# Mutational analysis of a minibinder against endoribonuclease YbeY

A tyrosine on a helix of endoribonuclease YbeY, from unclassified Enterobacteriaceae, stood out at the site examined here, as two helices of a 94-residue minibinder converged on it. All structures and binding outcomes were computed, and none was measured.

Target sequence: MQKIILHYYSYHKCDAFIPVKSILYHWLDIILPYLIKKSIEITICIVNQKYIKMLNYKFLKINKTTNVLSFPSKIHKNKRLFLGEIILCPDIIYEETIQYHKKIIEHYAHLIVHSILHLFTFDHDNEYNANIMENQEIDLLHILGYQNPYKK

Starting design: MKEFTKEEVAKMTKEELEEEVDELLDNEDYEGILKFAEQIFKGNPEFLNSEEMKHAREIFKILFKAYKNGTLTDSMKIQAFILLIILLAALFNQ

Initially, binder helix 2 lay against target Lys50, Tyr51 and Lys58, helix 5 faced the strand bearing His7 and Tyr9, and helix 6 spanned the largely apolar surface between them. Each trial mutated the working design, the best binder up to that point, and was compared with it.

## Trial 1

Relative to the starting design, E18L/L25K/F81D was predicted to bind worse. Binder Glu18 had formed a salt bridge with target Lys50 and a hydrogen bond with Tyr51, whereas leucine only contacted Tyr11. Binder Lys25 lay against target Tyr51 and Met54 rather than Lys58. Binder Asp81 paired with target Lys58 but lacked the phenylalanine's contacts with Met54 and Phe59. Charging this apolar position may have been costly, although no mutation was isolated.

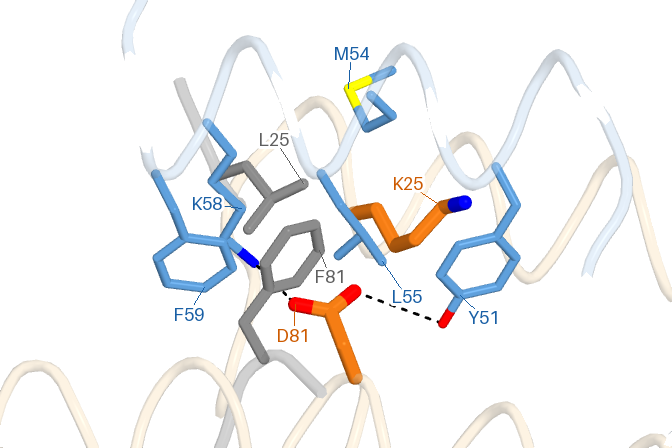
F81D and L25K near target Tyr51, Met54 and Lys58, with old side chains gray, new ones orange and target residues blue. Only one of the repeated predictions is pictured each time, with dashes for its possible hydrogen bonds; a bond that most other predictions lack is treated as absent in the text.

## Trial 2

Modelling indicated that E18S/I82L/I85M greatly weakened the interface. Binder Ser18 lost the salt bridge to target Lys50. On binder helix 6, Leu82 exchanged target Phe71 for Leu55 and Ile87, while Met85 kept Tyr51 but lost Leu55. The polar and packing changes could not be separated.

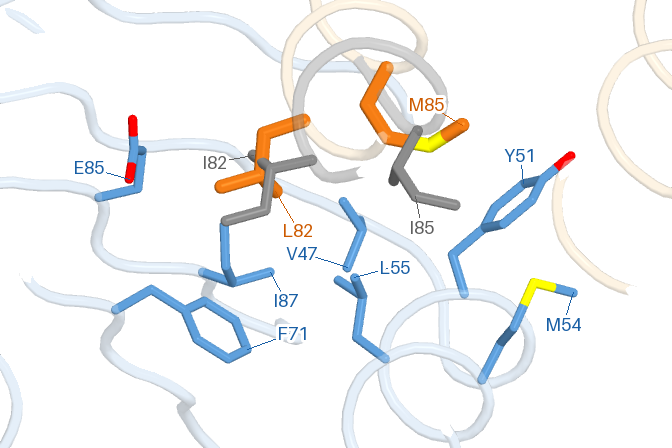
I82L and I85M with target Tyr51, Leu55, Phe71 and Ile87.

## Trial 3

E18M/E28I/I78M produced much looser predicted binding. Binder Met78 met target Phe59 and Phe71, as isoleucine had. Replacing the two binder glutamates, however, removed salt bridges to target Lys50 and Lys58, a plausible but unproven source of the loss.

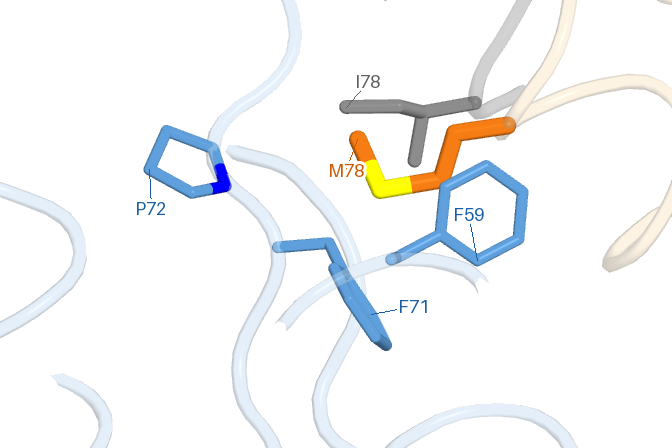
I78M with target Phe59, Phe71 and Pro72.

## Trial 4

With Q79K, the binder's predicted hold on the target tightened. Gln79, on binder helix 6, had contacted target Ile75 and hydrogen-bonded to Glu85. The lysine formed a salt bridge with that glutamate and rested against target Ser73 and Phe82. A long cationic side chain apparently suited an acid bordered by apolar residues. Q79K entered the working design.

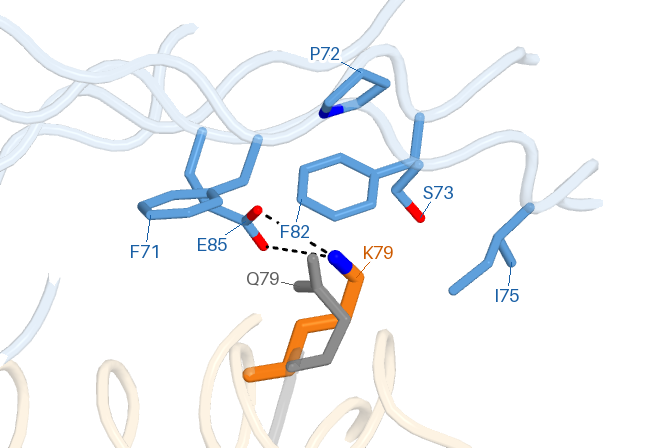
Q79K with target Ser73, Ile75, Phe82 and Glu85.

## Trial 5

E52I was evaluated next and gave a much looser predicted binder. Glu52, on binder helix 5, had shared a backbone hydrogen bond with target Tyr9; isoleucine merely packed against that residue. Binder Lys79 also lost packing with target Ser73 and Glu85, suggesting that the branched side chain disturbed the wider fit.

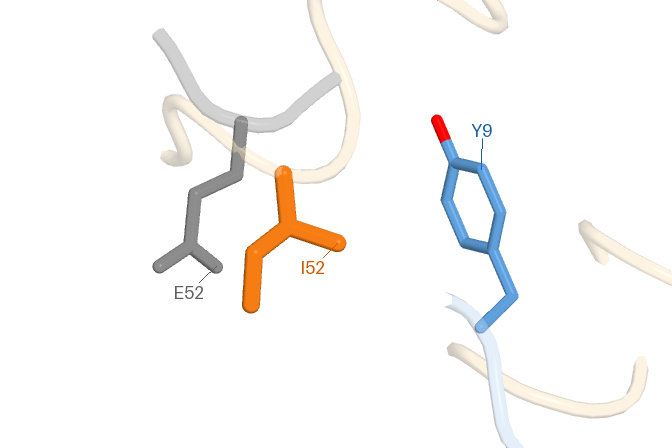
E52I beside target Tyr9.

## Trial 6

The mutation D26E roughly matched the working design in the predictions. On binder helix 2, either acid made a salt bridge and a backbone hydrogen bond with target Lys58, whose flexibility presumably accommodated the extra methylene. Asp26 was retained.

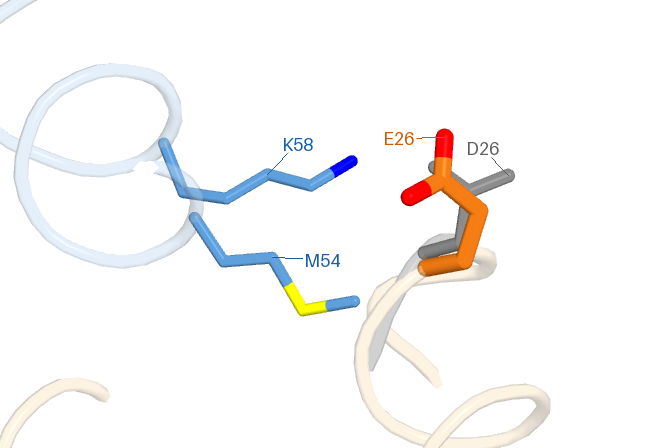
D26E with target Met54 and Lys58.

## Trial 7

Relative to the working design, I78P was expected to bind about equally well. Proline contacted target Phe59 and Phe71 just as isoleucine had. Its position early in binder helix 6 may explain why a residue that often breaks helices was tolerated. The working design remained unchanged.

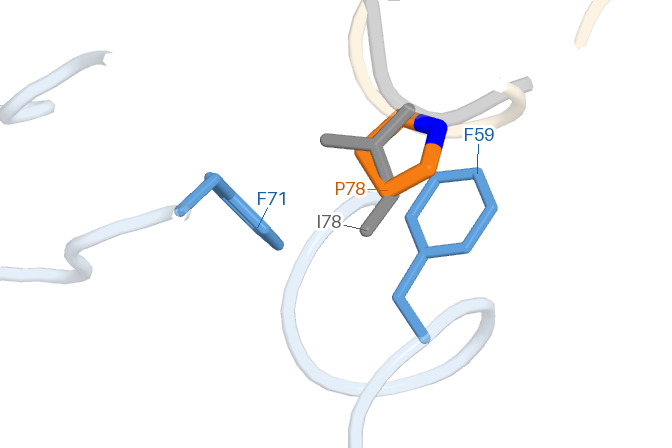
I78P with target Phe59 and Phe71.

## Trial 8

Modelling indicated that I82V weakened the interface. Binder Ile82 had reached target Glu85 and Ile87, but valine, one carbon shorter, reached only Glu85. Binder Lys79 also lost contact with target Ser73. The smaller side chain probably underfilled the space above the target's strands.

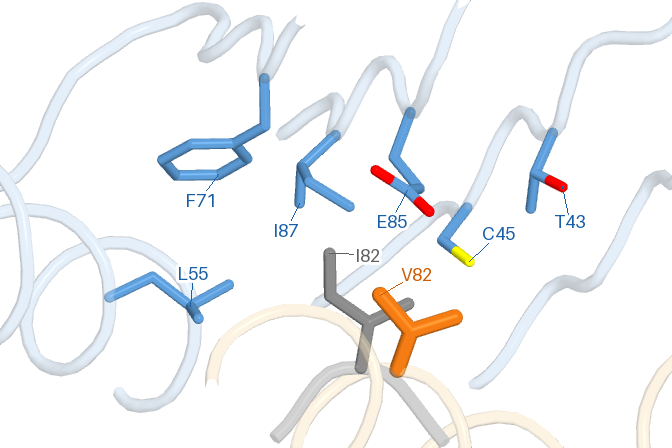
I82V with target Phe71, Glu85 and Ile87.

## Trial 9

H55S produced looser predicted binding. His55, on binder helix 5, had hydrogen-bonded to target His7, Thr43 and Lys77 and packed against His7 and Phe82. Serine kept only the packing with His7. Although polar, it was apparently too short to replace a ring that offered both hydrogen bonds and contact surface.

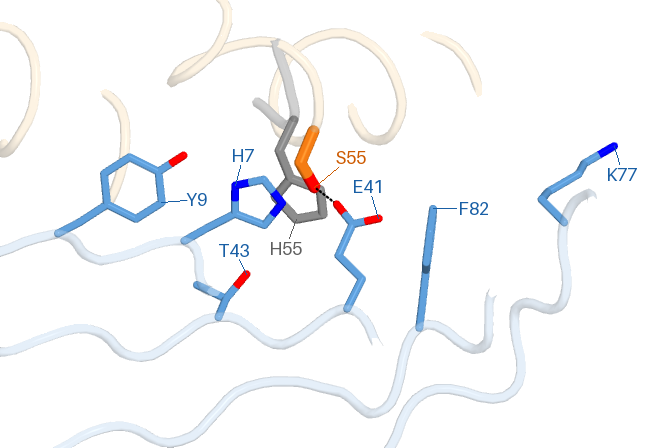
H55S with target His7, Thr43, Lys77 and Phe82.

## Trial 10

With I78V, the predicted hold on the target was essentially unchanged. Binder Val78 preserved the contacts with target Phe59 and Phe71, so this aromatic pair seemed to accept several compact apolar partners. The mutation was not carried forward.

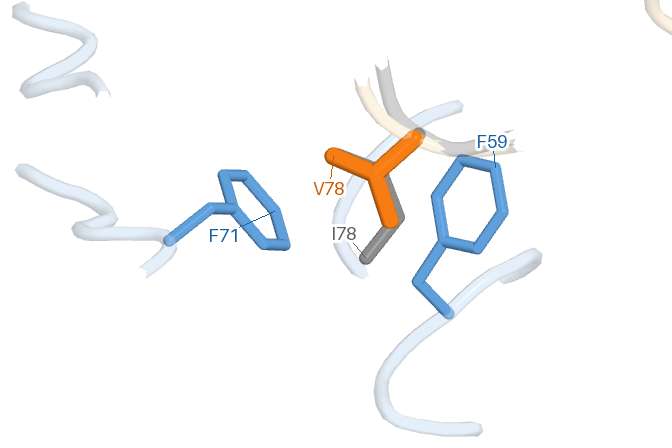
I78V with target Phe59 and Phe71.

## Trial 11

Evaluation of F81I gave a looser predicted binder. Binder Phe81 had covered target Met54, Leu55 and Phe59; isoleucine kept the first two but touched Lys58 instead of Phe59. On binder helix 2, Asp22 lost its hydrogen bond to target Tyr51, and Asp26 its bonds to Lys58. Hydrophobicity alone thus appeared insufficient at position 81.

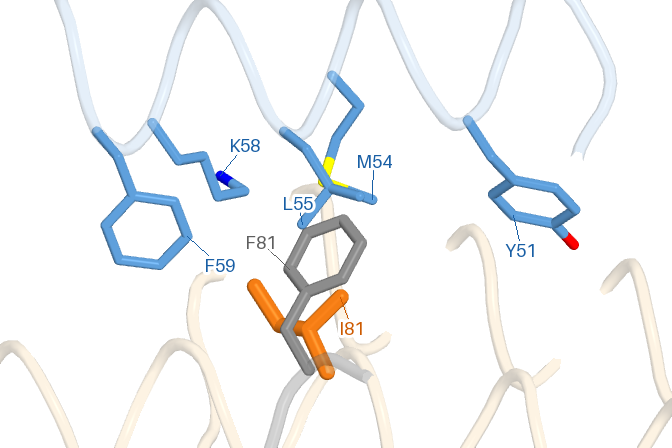
F81I with target Met54, Leu55, Lys58 and Phe59.

## Trial 12

The set K14G/L25A/D26R was predicted to fall far short of the working design. All three mutations lay on binder helix 2. Gly14 gave up target Tyr11, Ala25 lost Tyr51 and only grazed Lys58, and Arg26 found no stable partner where aspartate had paired with Lys58. Lost packing and charge reversal may both have contributed.

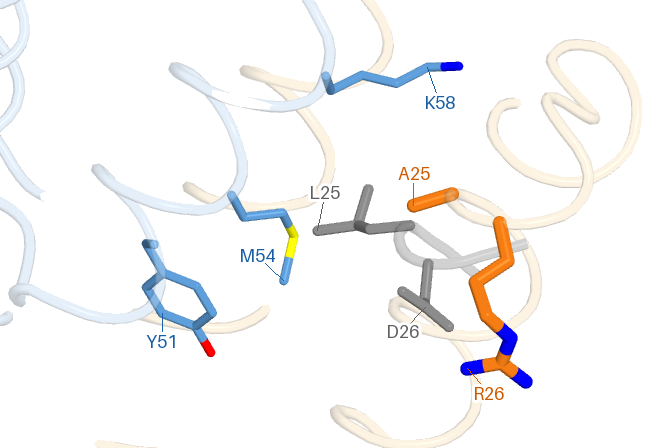
L25A and D26R with target Tyr51, Met54 and Lys58.

## Trial 13

Relative to the working design, I78P/A89I/A90V was predicted to bind better. Binder Pro78 maintained the contacts with target Phe59 and Phe71. Late in helix 6, binder Ala89 had touched only target Tyr11 and Ala90 had lacked a stable partner; Ile89 now spanned Tyr9, Ser10 and Tyr11, and Val90 met Tyr9. Since I78P alone had been neutral, the gain likely came from fuller coverage of these tyrosines, although positions 89 and 90 were not separated. All three mutations were carried forward.

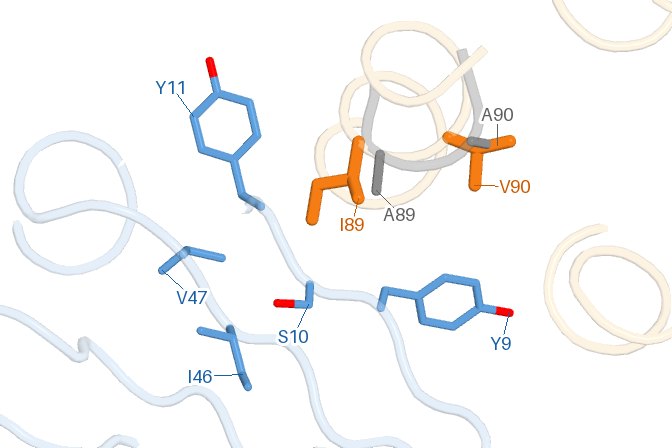
A89I and A90V with target Tyr9, Ser10 and Tyr11.

## Trial 14

Modelling indicated that E18K/Y30K/V90A weakened the interface. Binder Lys18 placed a like charge near target Lys50, replacing a salt bridge, and binder Ala90 lost target Tyr9. On binder helix 3, Tyr30 had only brushed target Phe59, and lysine made no lasting contact. Repulsion and reduced packing were both plausible causes.

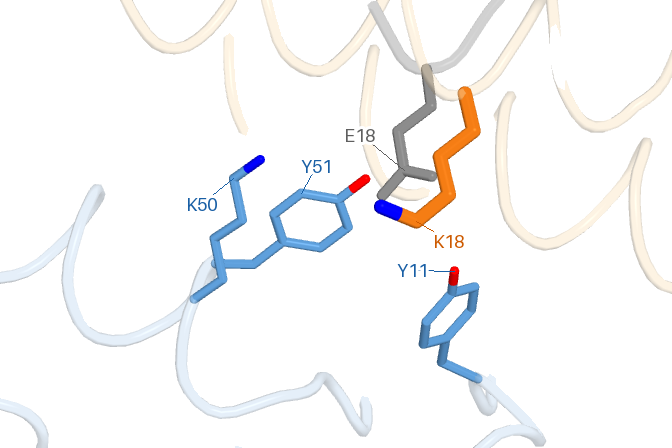
E18K with target Tyr11, Lys50 and Tyr51.

## Trial 15

D22T produced much looser predicted binding. Asp22, on binder helix 2, had formed a salt bridge with target Lys50 and a hydrogen bond with Tyr51. Threonine hydrogen-bonded to Lys50 and touched Met54 but left Tyr51, and binder Glu18 lost its own bridge to Lys50. The carboxylate appeared to anchor this part of the helix.

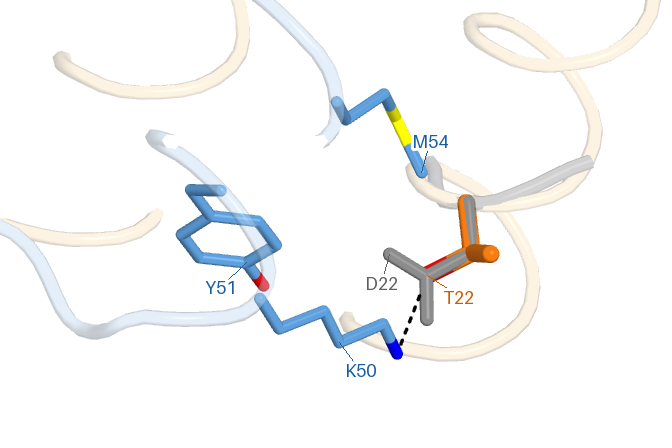
D22T with target Lys50, Tyr51 and Met54.

## Trial 16

With F81M, the predicted hold on the target loosened sharply. Binder Met81 kept target Leu55, Lys58 and Phe59 but exchanged Met54 for Phe71. The binder shifted, and its Asp22 left target Lys50 and Tyr51 for Lys58. In this background, the aromatic ring may have helped keep helix 2 in place.

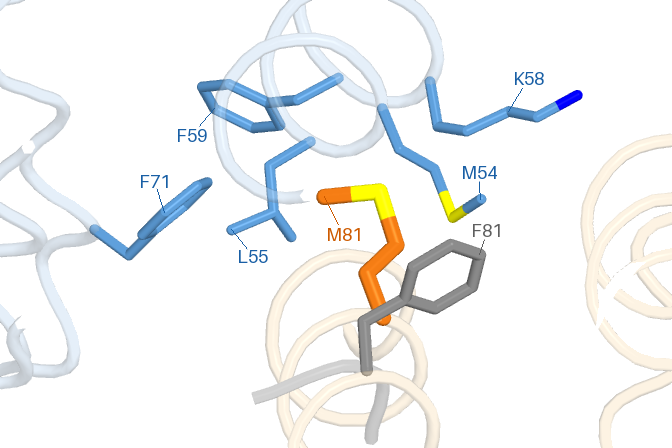
F81M with target Met54, Leu55, Lys58, Phe59 and Phe71.

## Trial 17

Evaluation of L25M/E52A/F81M gave a predicted binder about as tight as the working design. Binder Met25 contacted target Tyr51 and Met54 as leucine had, and binder Ala52 lost packing with target Tyr9 but kept the backbone hydrogen bond. Binder Met81 again lacked target Met54, yet binder Asp22 kept its partners. One or both companion mutations apparently offset F81M, though the contacts did not show how. The set was not adopted.

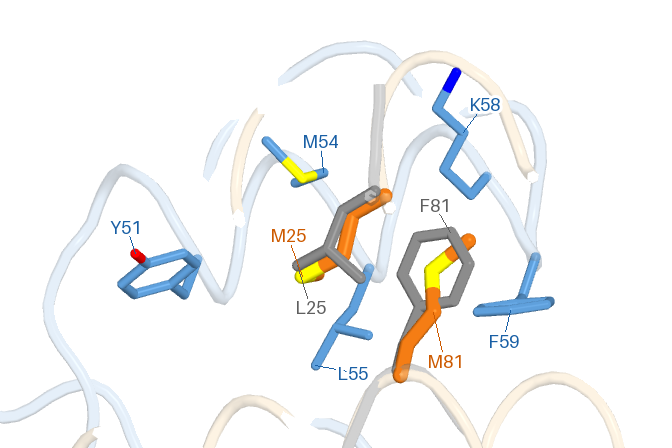
F81M and L25M with target Tyr51, Met54, Leu55 and Phe59.

## Final design and preferences of the target

The best design arose in trial 13 and carried I78P/Q79K/A89I/A90V. It was predicted to bind better than the starting design, with a confidently modelled interface.

Final design: MKEFTKEEVAKMTKEELEEEVDELLDNEDYEGILKFAEQIFKGNPEFLNSEEMKHAREIFKILFKAYKNGTLTDSMKPKAFILLIILLIVLFNQ

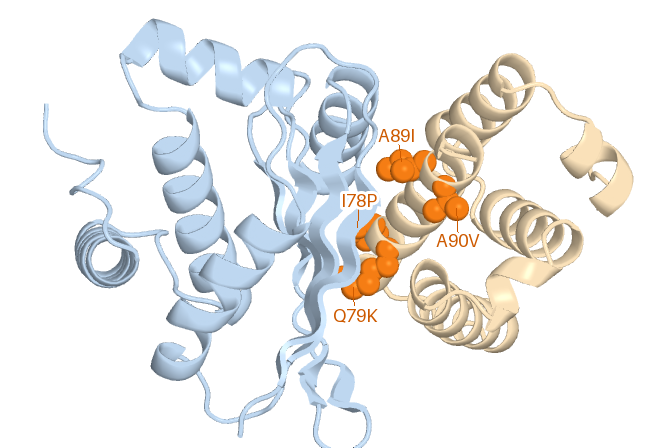
The final complex, with the target pale blue, the binder pale orange and side chains differing from the start as orange spheres.

The predictions favored an apolar helix 6 supported by complementary charges. Binder Phe81 covered target Met54, Leu55 and Phe59, binder Ile82 reached target Ile87, and branched hydrophobic residues at 89 and 90 were jointly preferred against target Tyr9 and Tyr11. Position 78 accepted isoleucine, valine or proline. Lysine at 79 suited target Glu85, and histidine at 55 suited the surface around target His7. Acids at binder positions 18, 22, 26 and 28 matched target Lys50 and Lys58, with the clearest evidence for Asp22.

The predictions argued against shortening binder residues 55 or 82, placing isoleucine at 52, or replacing Asp22 with threonine or Phe81 on its own with isoleucine or methionine. Removing or reversing the other acids facing the target's lysines was also disfavored, although this was tested only alongside other mutations.